# Design review: a minibinder against a DUF2007 domain-containing protein

The target was a DUF2007 domain-containing protein from Bacteroidota.

Target sequence: MTDNSKWVCIFKSNNKFEAEIVKGHLEAEGISCVMLNKQDSSYLNFGYVELHVQREMSEQAKQIIDNTKSE

Starting binder sequence: SSLMALMAAFNEEIRAHRDELFEGLKEMVKENGYDLSEKSVEKILNLWFDFFRRQFRDNAGSVSPSQMMDLAINEFEEGVIMMWVEAYLAQQ

A model of the two together, with the target as the first chain:
Amino acid sequence: MTDNSKWVCIFKSNNKFEAEIVKGHLEAEGISCVMLNKQDSSYLNFGYVELHVQREMSEQAKQIIDNTKSE
Amino acid sequence: SSLMALMAAFNEEIRAHRDELFEGLKEMVKENGYDLSEKSVEKILNLWFDFFRRQFRDNAGSVSPSQMMDLAINEFEEGVIMMWVEAYLAQQ
């Protein structure tokens, strides 16, 4: 990989409250998480709410999200 | 650090990268076949920065000003930026 970007989008939703819940679970596990609310843009009429984490945390974040869905 | 101080620090990050990102946006737009004035390019860039100011305010407890700027630069790529350009043009 030639791009050493430090942030990865690991979750998208059209429901801000769903994304807030997922963000809370990630932060409770010690994973720093940034929410980009693209619905809060006058130009992206059908954008998503995105959750981004640092690259080294992406696998752990995905596991936490998957475990939340299984229950 | 207070939210006011954090927002001021983020505005300094924006100022430090503005000229580079402006030139990058001009090149992306031209390479994608659009003939936009420098005024239109500047307006698009300002809207993009305004978006990240709002995101920083909403995430200030979770990220530093420089980390948010790193994320913004990561989002400053052709696929994402051209969606912004096309959305702007659709509203003109």

Every structure and outcome described here was predicted by computation, and none was measured.

## L71F

Replacing the binder's Leu71 with phenylalanine decreased predicted affinity relative to the starting design. From helix 3, the leucine had rested against the target's Trp7, Val34, Leu36 and His52, all on strands, and the ring kept these partners. Binder Phe51 and Met68 picked up some packing, but binder Glu75 lost its contacts, including a salt bridge to target Lys38. The larger side chain may have fitted only by disturbing its surroundings.

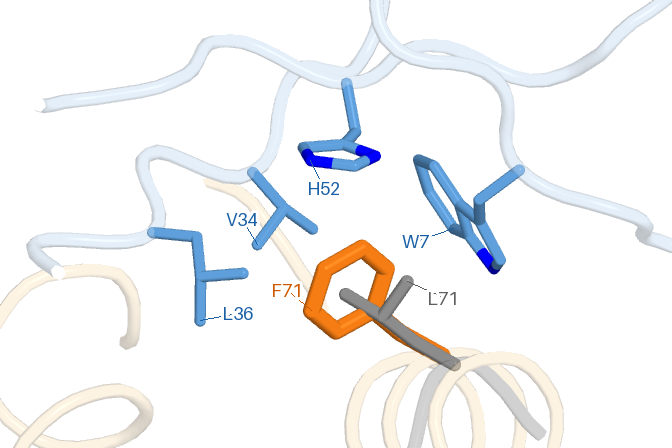
L71F is shown with target Trp7, Val34, Leu36 and His52, the old side chain in gray, the new one in orange and the target residues in blue. Throughout, dashed lines are the polar contacts of just the one model drawn; the text goes by what most predictions agree on, which may be fewer bonds.

## Q67K

Q67K, in helix 3, left predicted affinity about the same and was not kept. The glutamine had only grazed target Trp7 and Gln54. The lysine lay against Trp7 and hydrogen-bonded to it through its own backbone, but this closer contact brought no clear advantage.

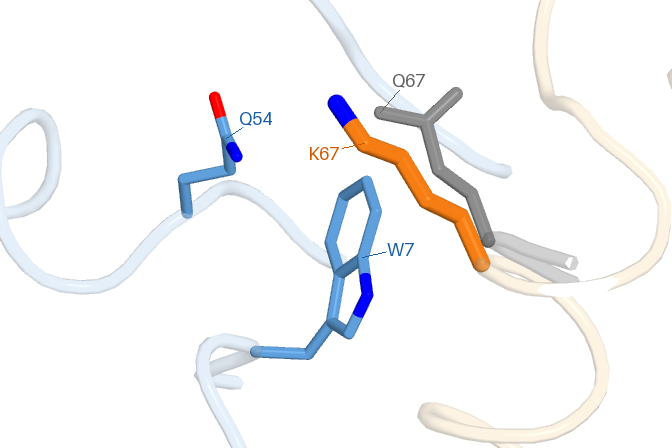
Q67K is shown beside target Trp7 and Gln54.

## Q91R

The Q91R variant ranked level with the starting design, which remained the best design so far. Both side chains reached from helix 4 to target Tyr43. Arginine added a hydrogen bond to the backbone of target Ser42, while binder Arg54 lost its bond to the backbone of target Asp40, so gain and loss may have cancelled.

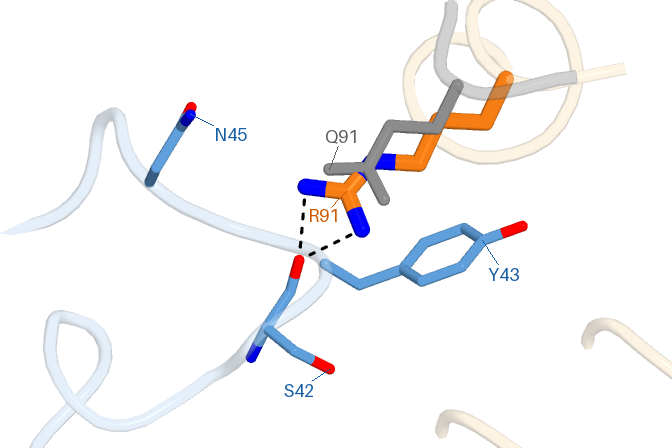
Q91R is shown with target Ser42, Tyr43 and Asn45.

## L71Y

Tyrosine at binder position 71 was predicted to impair binding severely. Leucine had nestled among target Trp7, Val34, Leu36 and His52, whereas this variant could not be placed reliably on the target. Since it fared worse than phenylalanine, a reasonable inference is that the hydroxyl added the cost of burying a polar group to that of an oversized ring.

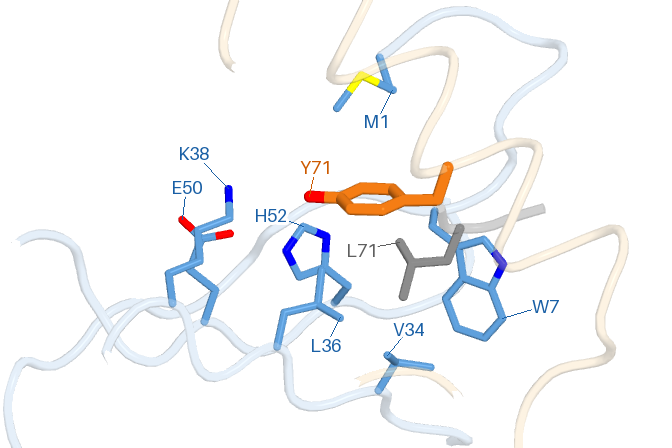
L71Y is shown with target residues including Trp7, Val34, Leu36, Lys38 and His52.

## V63I

V63I made no appreciable difference to predicted binding, and valine stayed. In the loop between helices 2 and 3, isoleucine covered target Trp7 and Val34 just as valine had, and binder Gln67 settled against Trp7. The site seemed to have room for another carbon without rewarding it.

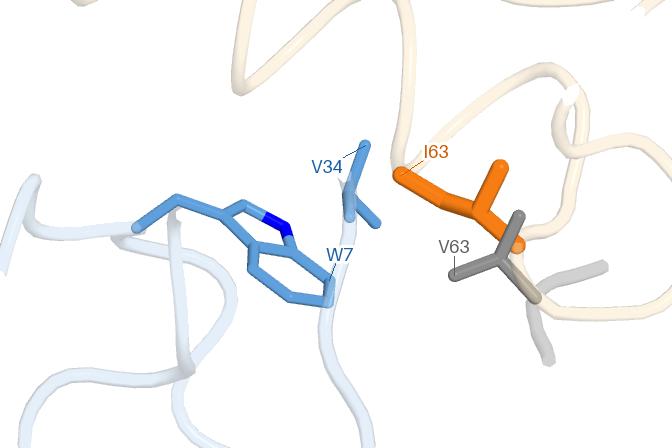
V63I is shown next to target Trp7 and Val34.

## E75I

With E75I in helix 3, the design ranked lower. The glutamate had lain against target Leu36 and formed a salt bridge with Lys38, although it also sat near the target's negatively charged Glu50. Isoleucine contacted target His52 instead. Losing the salt bridge and the Leu36 contact probably cost more than was gained by relieving the repulsion.

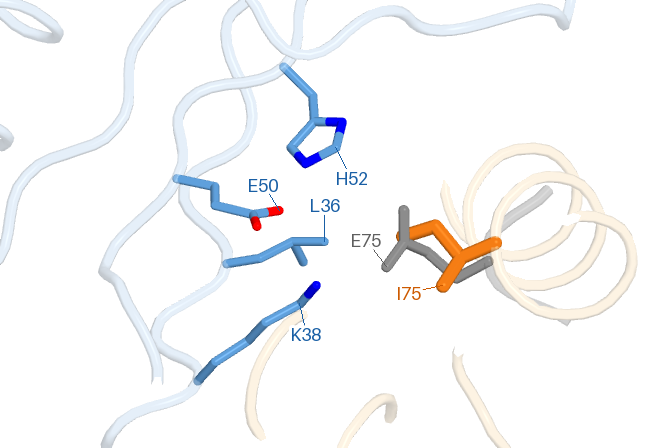
E75I is shown with target Leu36, Lys38, Glu50 and His52.

## Q55K

Predicted affinity decreased sharply with Q55K. In helix 2, the glutamine had leaned on target Leu36 and hydrogen-bonded to the backbone of Asn37. The lysine variant gave no trustworthy complex from which to read new contacts. A neutral amide can both donate and accept hydrogen bonds along an exposed strand, and a longer, charged side chain that can only donate was probably a poor substitute.

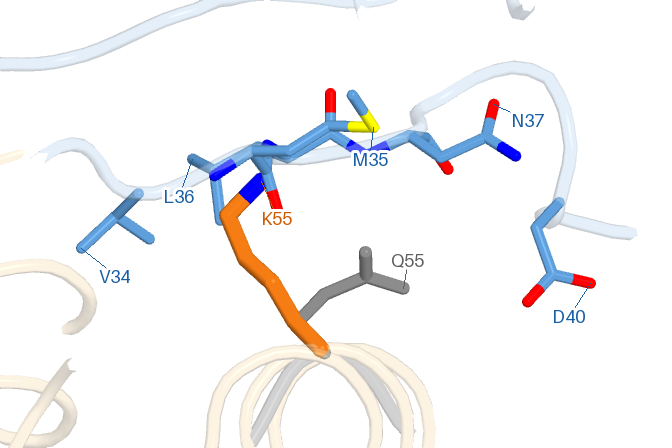
Q55K is laid onto the earlier design's pose, with target Val34, Met35, Leu36, Asn37 and Asp40.

## L71N

By the model, the L71N variant was far less likely to bind. Leucine's packing against target Trp7, Val34, Leu36 and His52 gave way to an uncertain binding arrangement. Asparagine is close to leucine in shape but polar. Together with the aromatic substitutions, this suggested that the position needed a side chain both nonpolar and moderate in size.

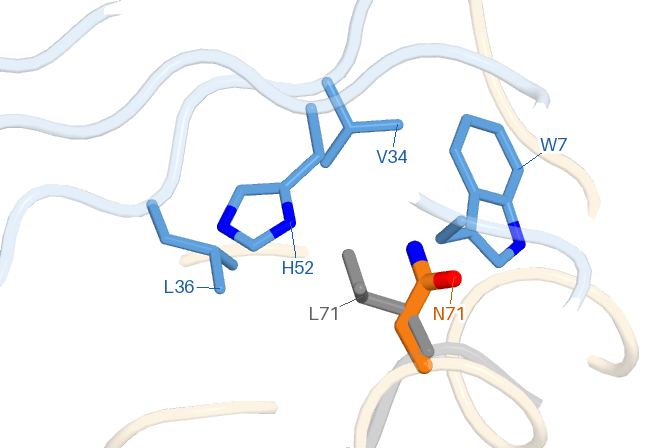
L71N is laid onto the earlier design's pose, with target Trp7, Val34, Leu36 and His52.

## E75Y

E75Y was predicted to diminish binding greatly. The tyrosine kept glutamate's contact with target Leu36, reached His52, and hydrogen-bonded to Lys38 and Glu50. However, the salt bridge to Lys38 was gone, and binder Asn74 lost its hydrogen bond to the backbone of target Trp7. Neutral hydrogen bonds apparently could not replace the charge pair, and the bulky ring may have made matters worse by displacing its neighbour.

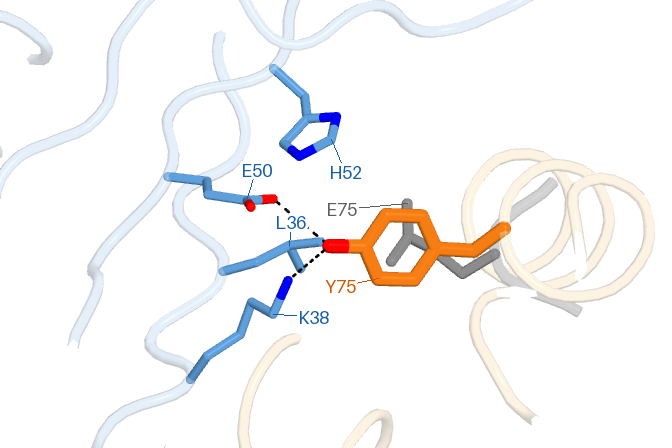
E75Y is shown among target Leu36, Lys38, Glu50 and His52.

## S62D

Predicted affinity held steady with S62D, at the end of helix 2, and the mutation was not adopted. Serine had hydrogen-bonded to Lys23 and Glu27 on a target helix. Aspartate formed a salt bridge with the lysine but brought its negative charge close to the glutamate, so attraction and repulsion plausibly offset each other.

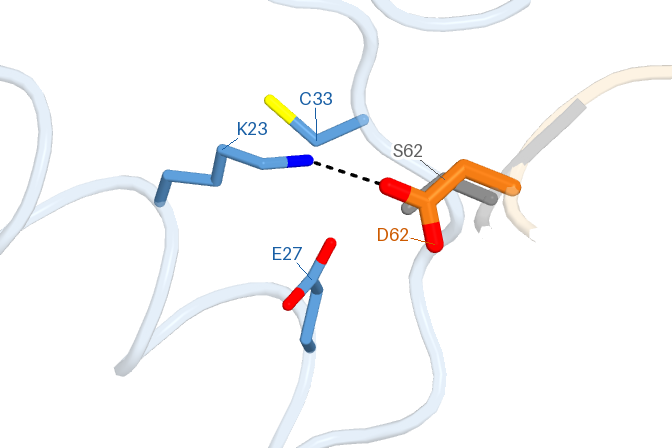
S62D is shown with target Lys23, Glu27 and Cys33.

## F51L

The F51L variant ranked far lower than the starting design. The phenylalanine in helix 2 had lain across target Asn37 and Lys38, and with leucine the model found no dependable way to seat the binder. Both residues are hydrophobic, which suggests that the reach or flat face of the ring mattered here.

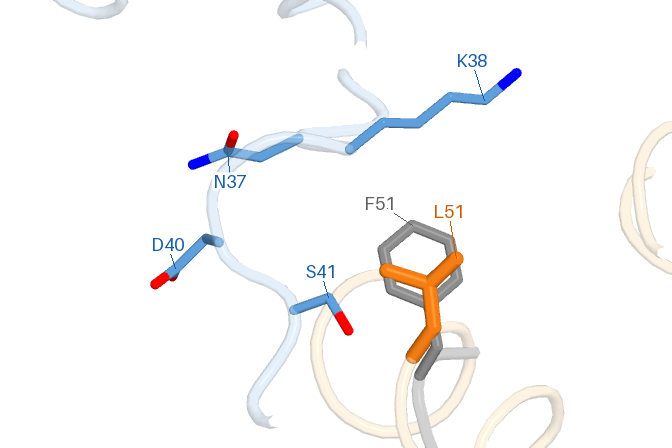
F51L is shown beside target Asn37, Lys38, Asp40 and Ser41.

## E75L

Changing binder Glu75 to leucine decreased predicted affinity. Leucine only brushed target Leu36 and His52 and offered nothing in place of the salt bridge to Lys38. Isoleucine, tyrosine and leucine all removed that charge pair and all ranked lower, pointing to a need for the carboxylate despite the nearby target Glu50.

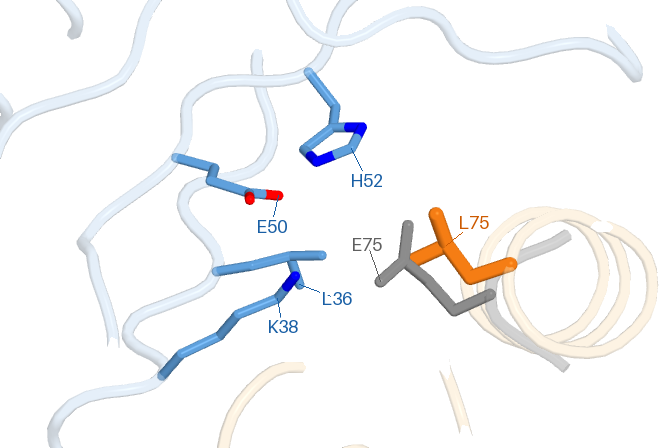
E75L is shown with target Leu36, Lys38, Glu50 and His52.

## Q92Y

Q92Y, at the binder's C-terminus, was predicted to impair binding. Neither glutamine nor tyrosine made a lasting contact with the target. Elsewhere, binder Gln67 gained packing against target Trp7, and binder Ala87 against target Phe46. These contacts did not explain the decline.

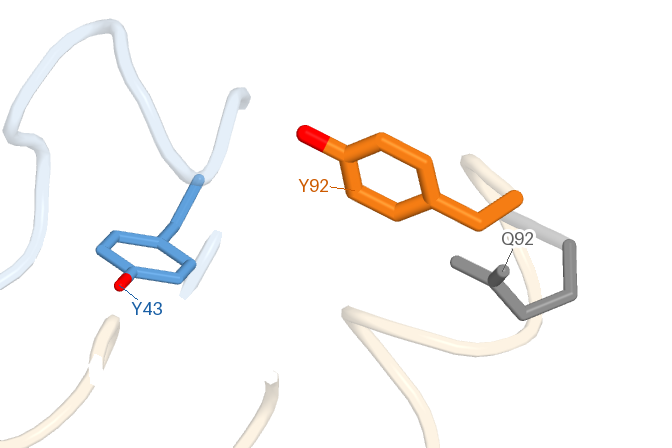
Q92Y is shown with target Tyr43.

## V63W

Tryptophan in place of binder Val63 made binding much less likely, by the model. Valine had fitted against target Trp7 and Val34, but the variant's position on the target could not be resolved with confidence. Given that isoleucine was tolerated, the indole was probably too large for the space beside this loop.

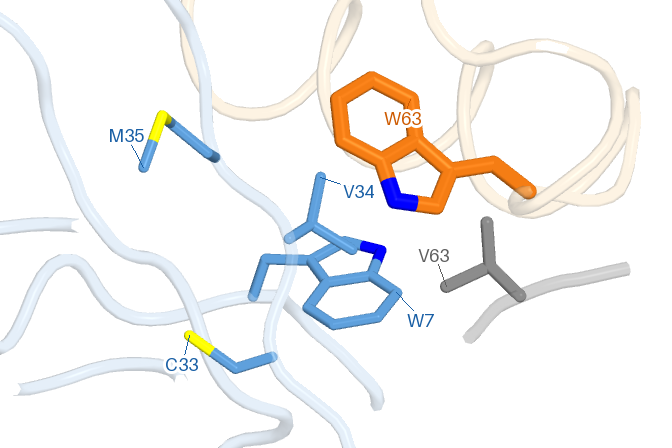
V63W is shown with target Trp7, Cys33, Val34 and Met35.

## W84L

W84L, in helix 4, ranked about even with the starting design, which was still the best design so far. Tryptophan had contacted target Leu44, and leucine touched both Leu44 and Tyr43 in the same loop. Meanwhile, binder Phe51 traded target Lys38 for Leu44, and binder Arg54 lost its hydrogen bond to the backbone of target Asp40. The large ring appeared dispensable, although contacts shifted without it.

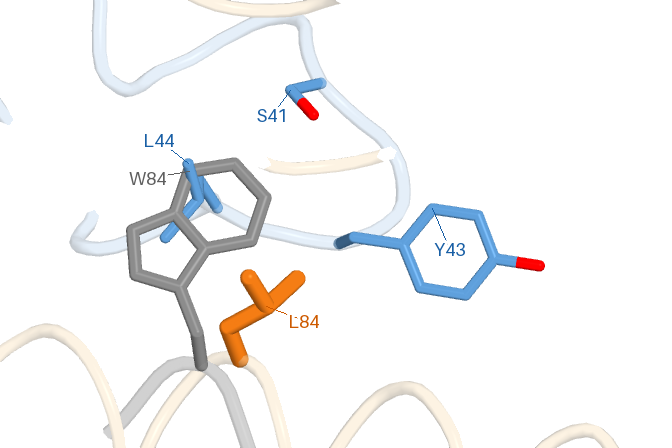
W84L is shown next to target Ser41, Tyr43 and Leu44.

## A87G

A87G, in helix 4, increased predicted affinity, and this variant became the best design so far. Alanine had rested on target Leu44, whereas glycine only skimmed Tyr43. The gains appeared elsewhere: binder Met83 took up contact with target Leu44, binder Gln67 met target Trp7, and binder Asp70 formed a salt bridge with target Lys6.

Glycine usually costs a helix some stability, but removing the methyl group may have let the binder settle more favorably. The Gln67 contact was unlikely to be the whole reason, since it also appeared in variants that ranked level or lower.

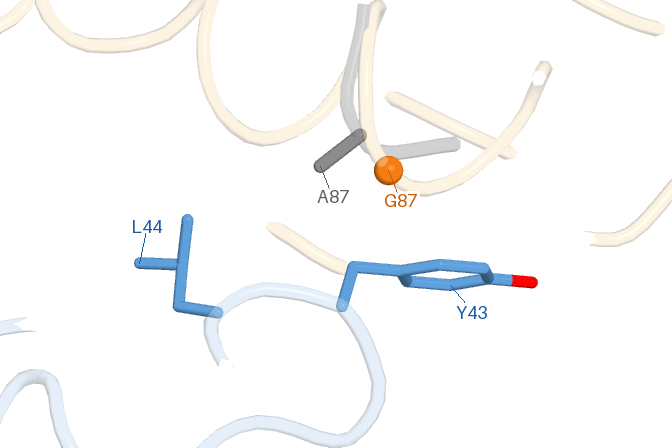
A87G is shown beside target Tyr43 and Leu44.

## N74Q

Added to the A87G design, N74Q was predicted to boost binding and was carried forward. In that background, the asparagine in helix 3 had hydrogen-bonded to target Ser5. Glutamine lay against Ser5 and Trp7 and hydrogen-bonded to the backbone of Lys6 and Trp7. Its extra methylene probably gave the amide the reach to pair with the target's main chain.

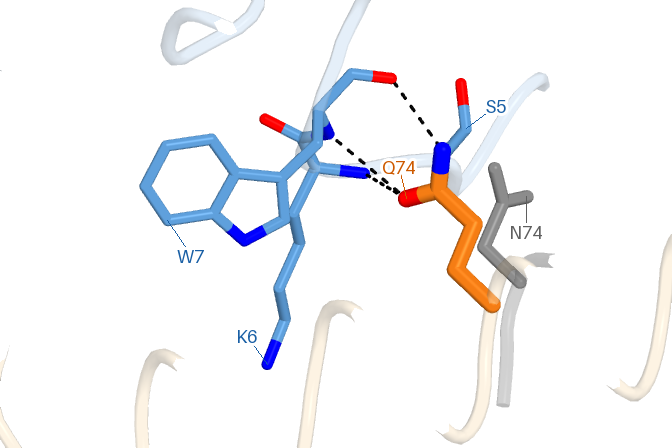
N74Q is shown with target Ser5, Lys6 and Trp7.

## S40D

The binder mutation S40D left the predicted affinity of the N74Q/A87G design essentially unchanged and was not retained. Neither serine nor aspartate engaged the target consistently from this part of helix 2, in keeping with the neutral result.

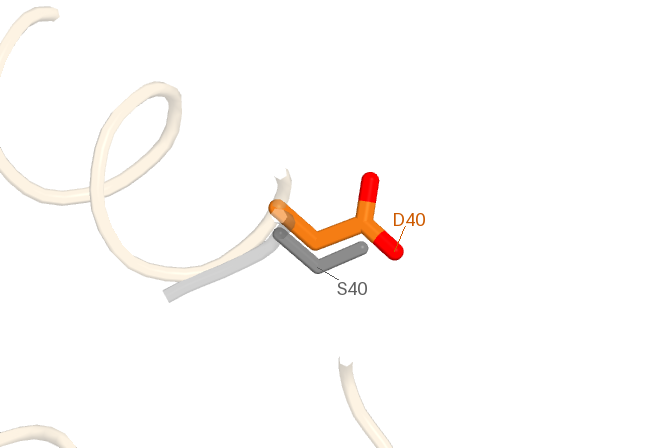
S40D is shown on the binder, with no target residue close enough to be drawn.

## The final design: N74Q/A87G

The best design overall carried N74Q/A87G. It ranked far higher than the starting design, and its interface was predicted with confidence.

Final binder sequence: SSLMALMAAFNEEIRAHRDELFEGLKEMVKENGYDLSEKSVEKILNLWFDFFRRQFRDNAGSVSPSQMMDLAIQEFEEGVIMMWVEGYLAQQ

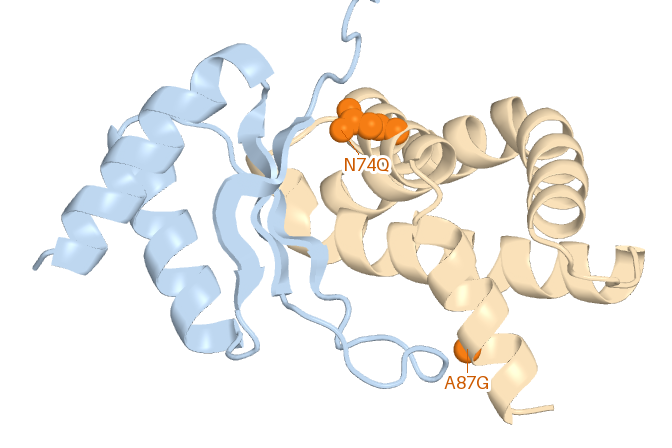
The whole final complex is shown with the target in pale blue, the binder in pale orange and the N74Q/A87G changes as orange spheres.

## What the predictions favored at this target

The predictions favored a closely fitted nonpolar cover over target Trp7, Val34, Leu36 and His52, supplied by binder Phe52, Val63, Met68 and Leu71. Position 71 did best with leucine, and position 63 accepted valine or isoleucine. Aromatic rings at either site, or a polar residue at 71, were predicted to impair binding.

Around that patch, the model favored amides that could reach the target's backbone: binder Gln55 at target Asn37, and binder Gln74 at target Lys6 and Trp7. Binder Asn59 bonded similarly to target Met35, and binder Arg54 paired with target Asp40, though neither was varied. The model also preferred phenylalanine at binder position 51 and glutamate at 75, both meeting target Lys38. By these predictions, the changes to avoid were lysine at 55, leucine at 51 and loss of the negative charge at 75.

The target's Tyr43 and Leu44 loop, held by binder Leu47, Met83, Trp84, Tyr88 and Gln91, allowed more freedom. Leucine served about as well as tryptophan at 84, and arginine about as well as glutamine at 91, while tyrosine at 92 ranked lower. In this region the predictions favored nonpolar contact without added bulk, with glycine preferred to alanine at position 87.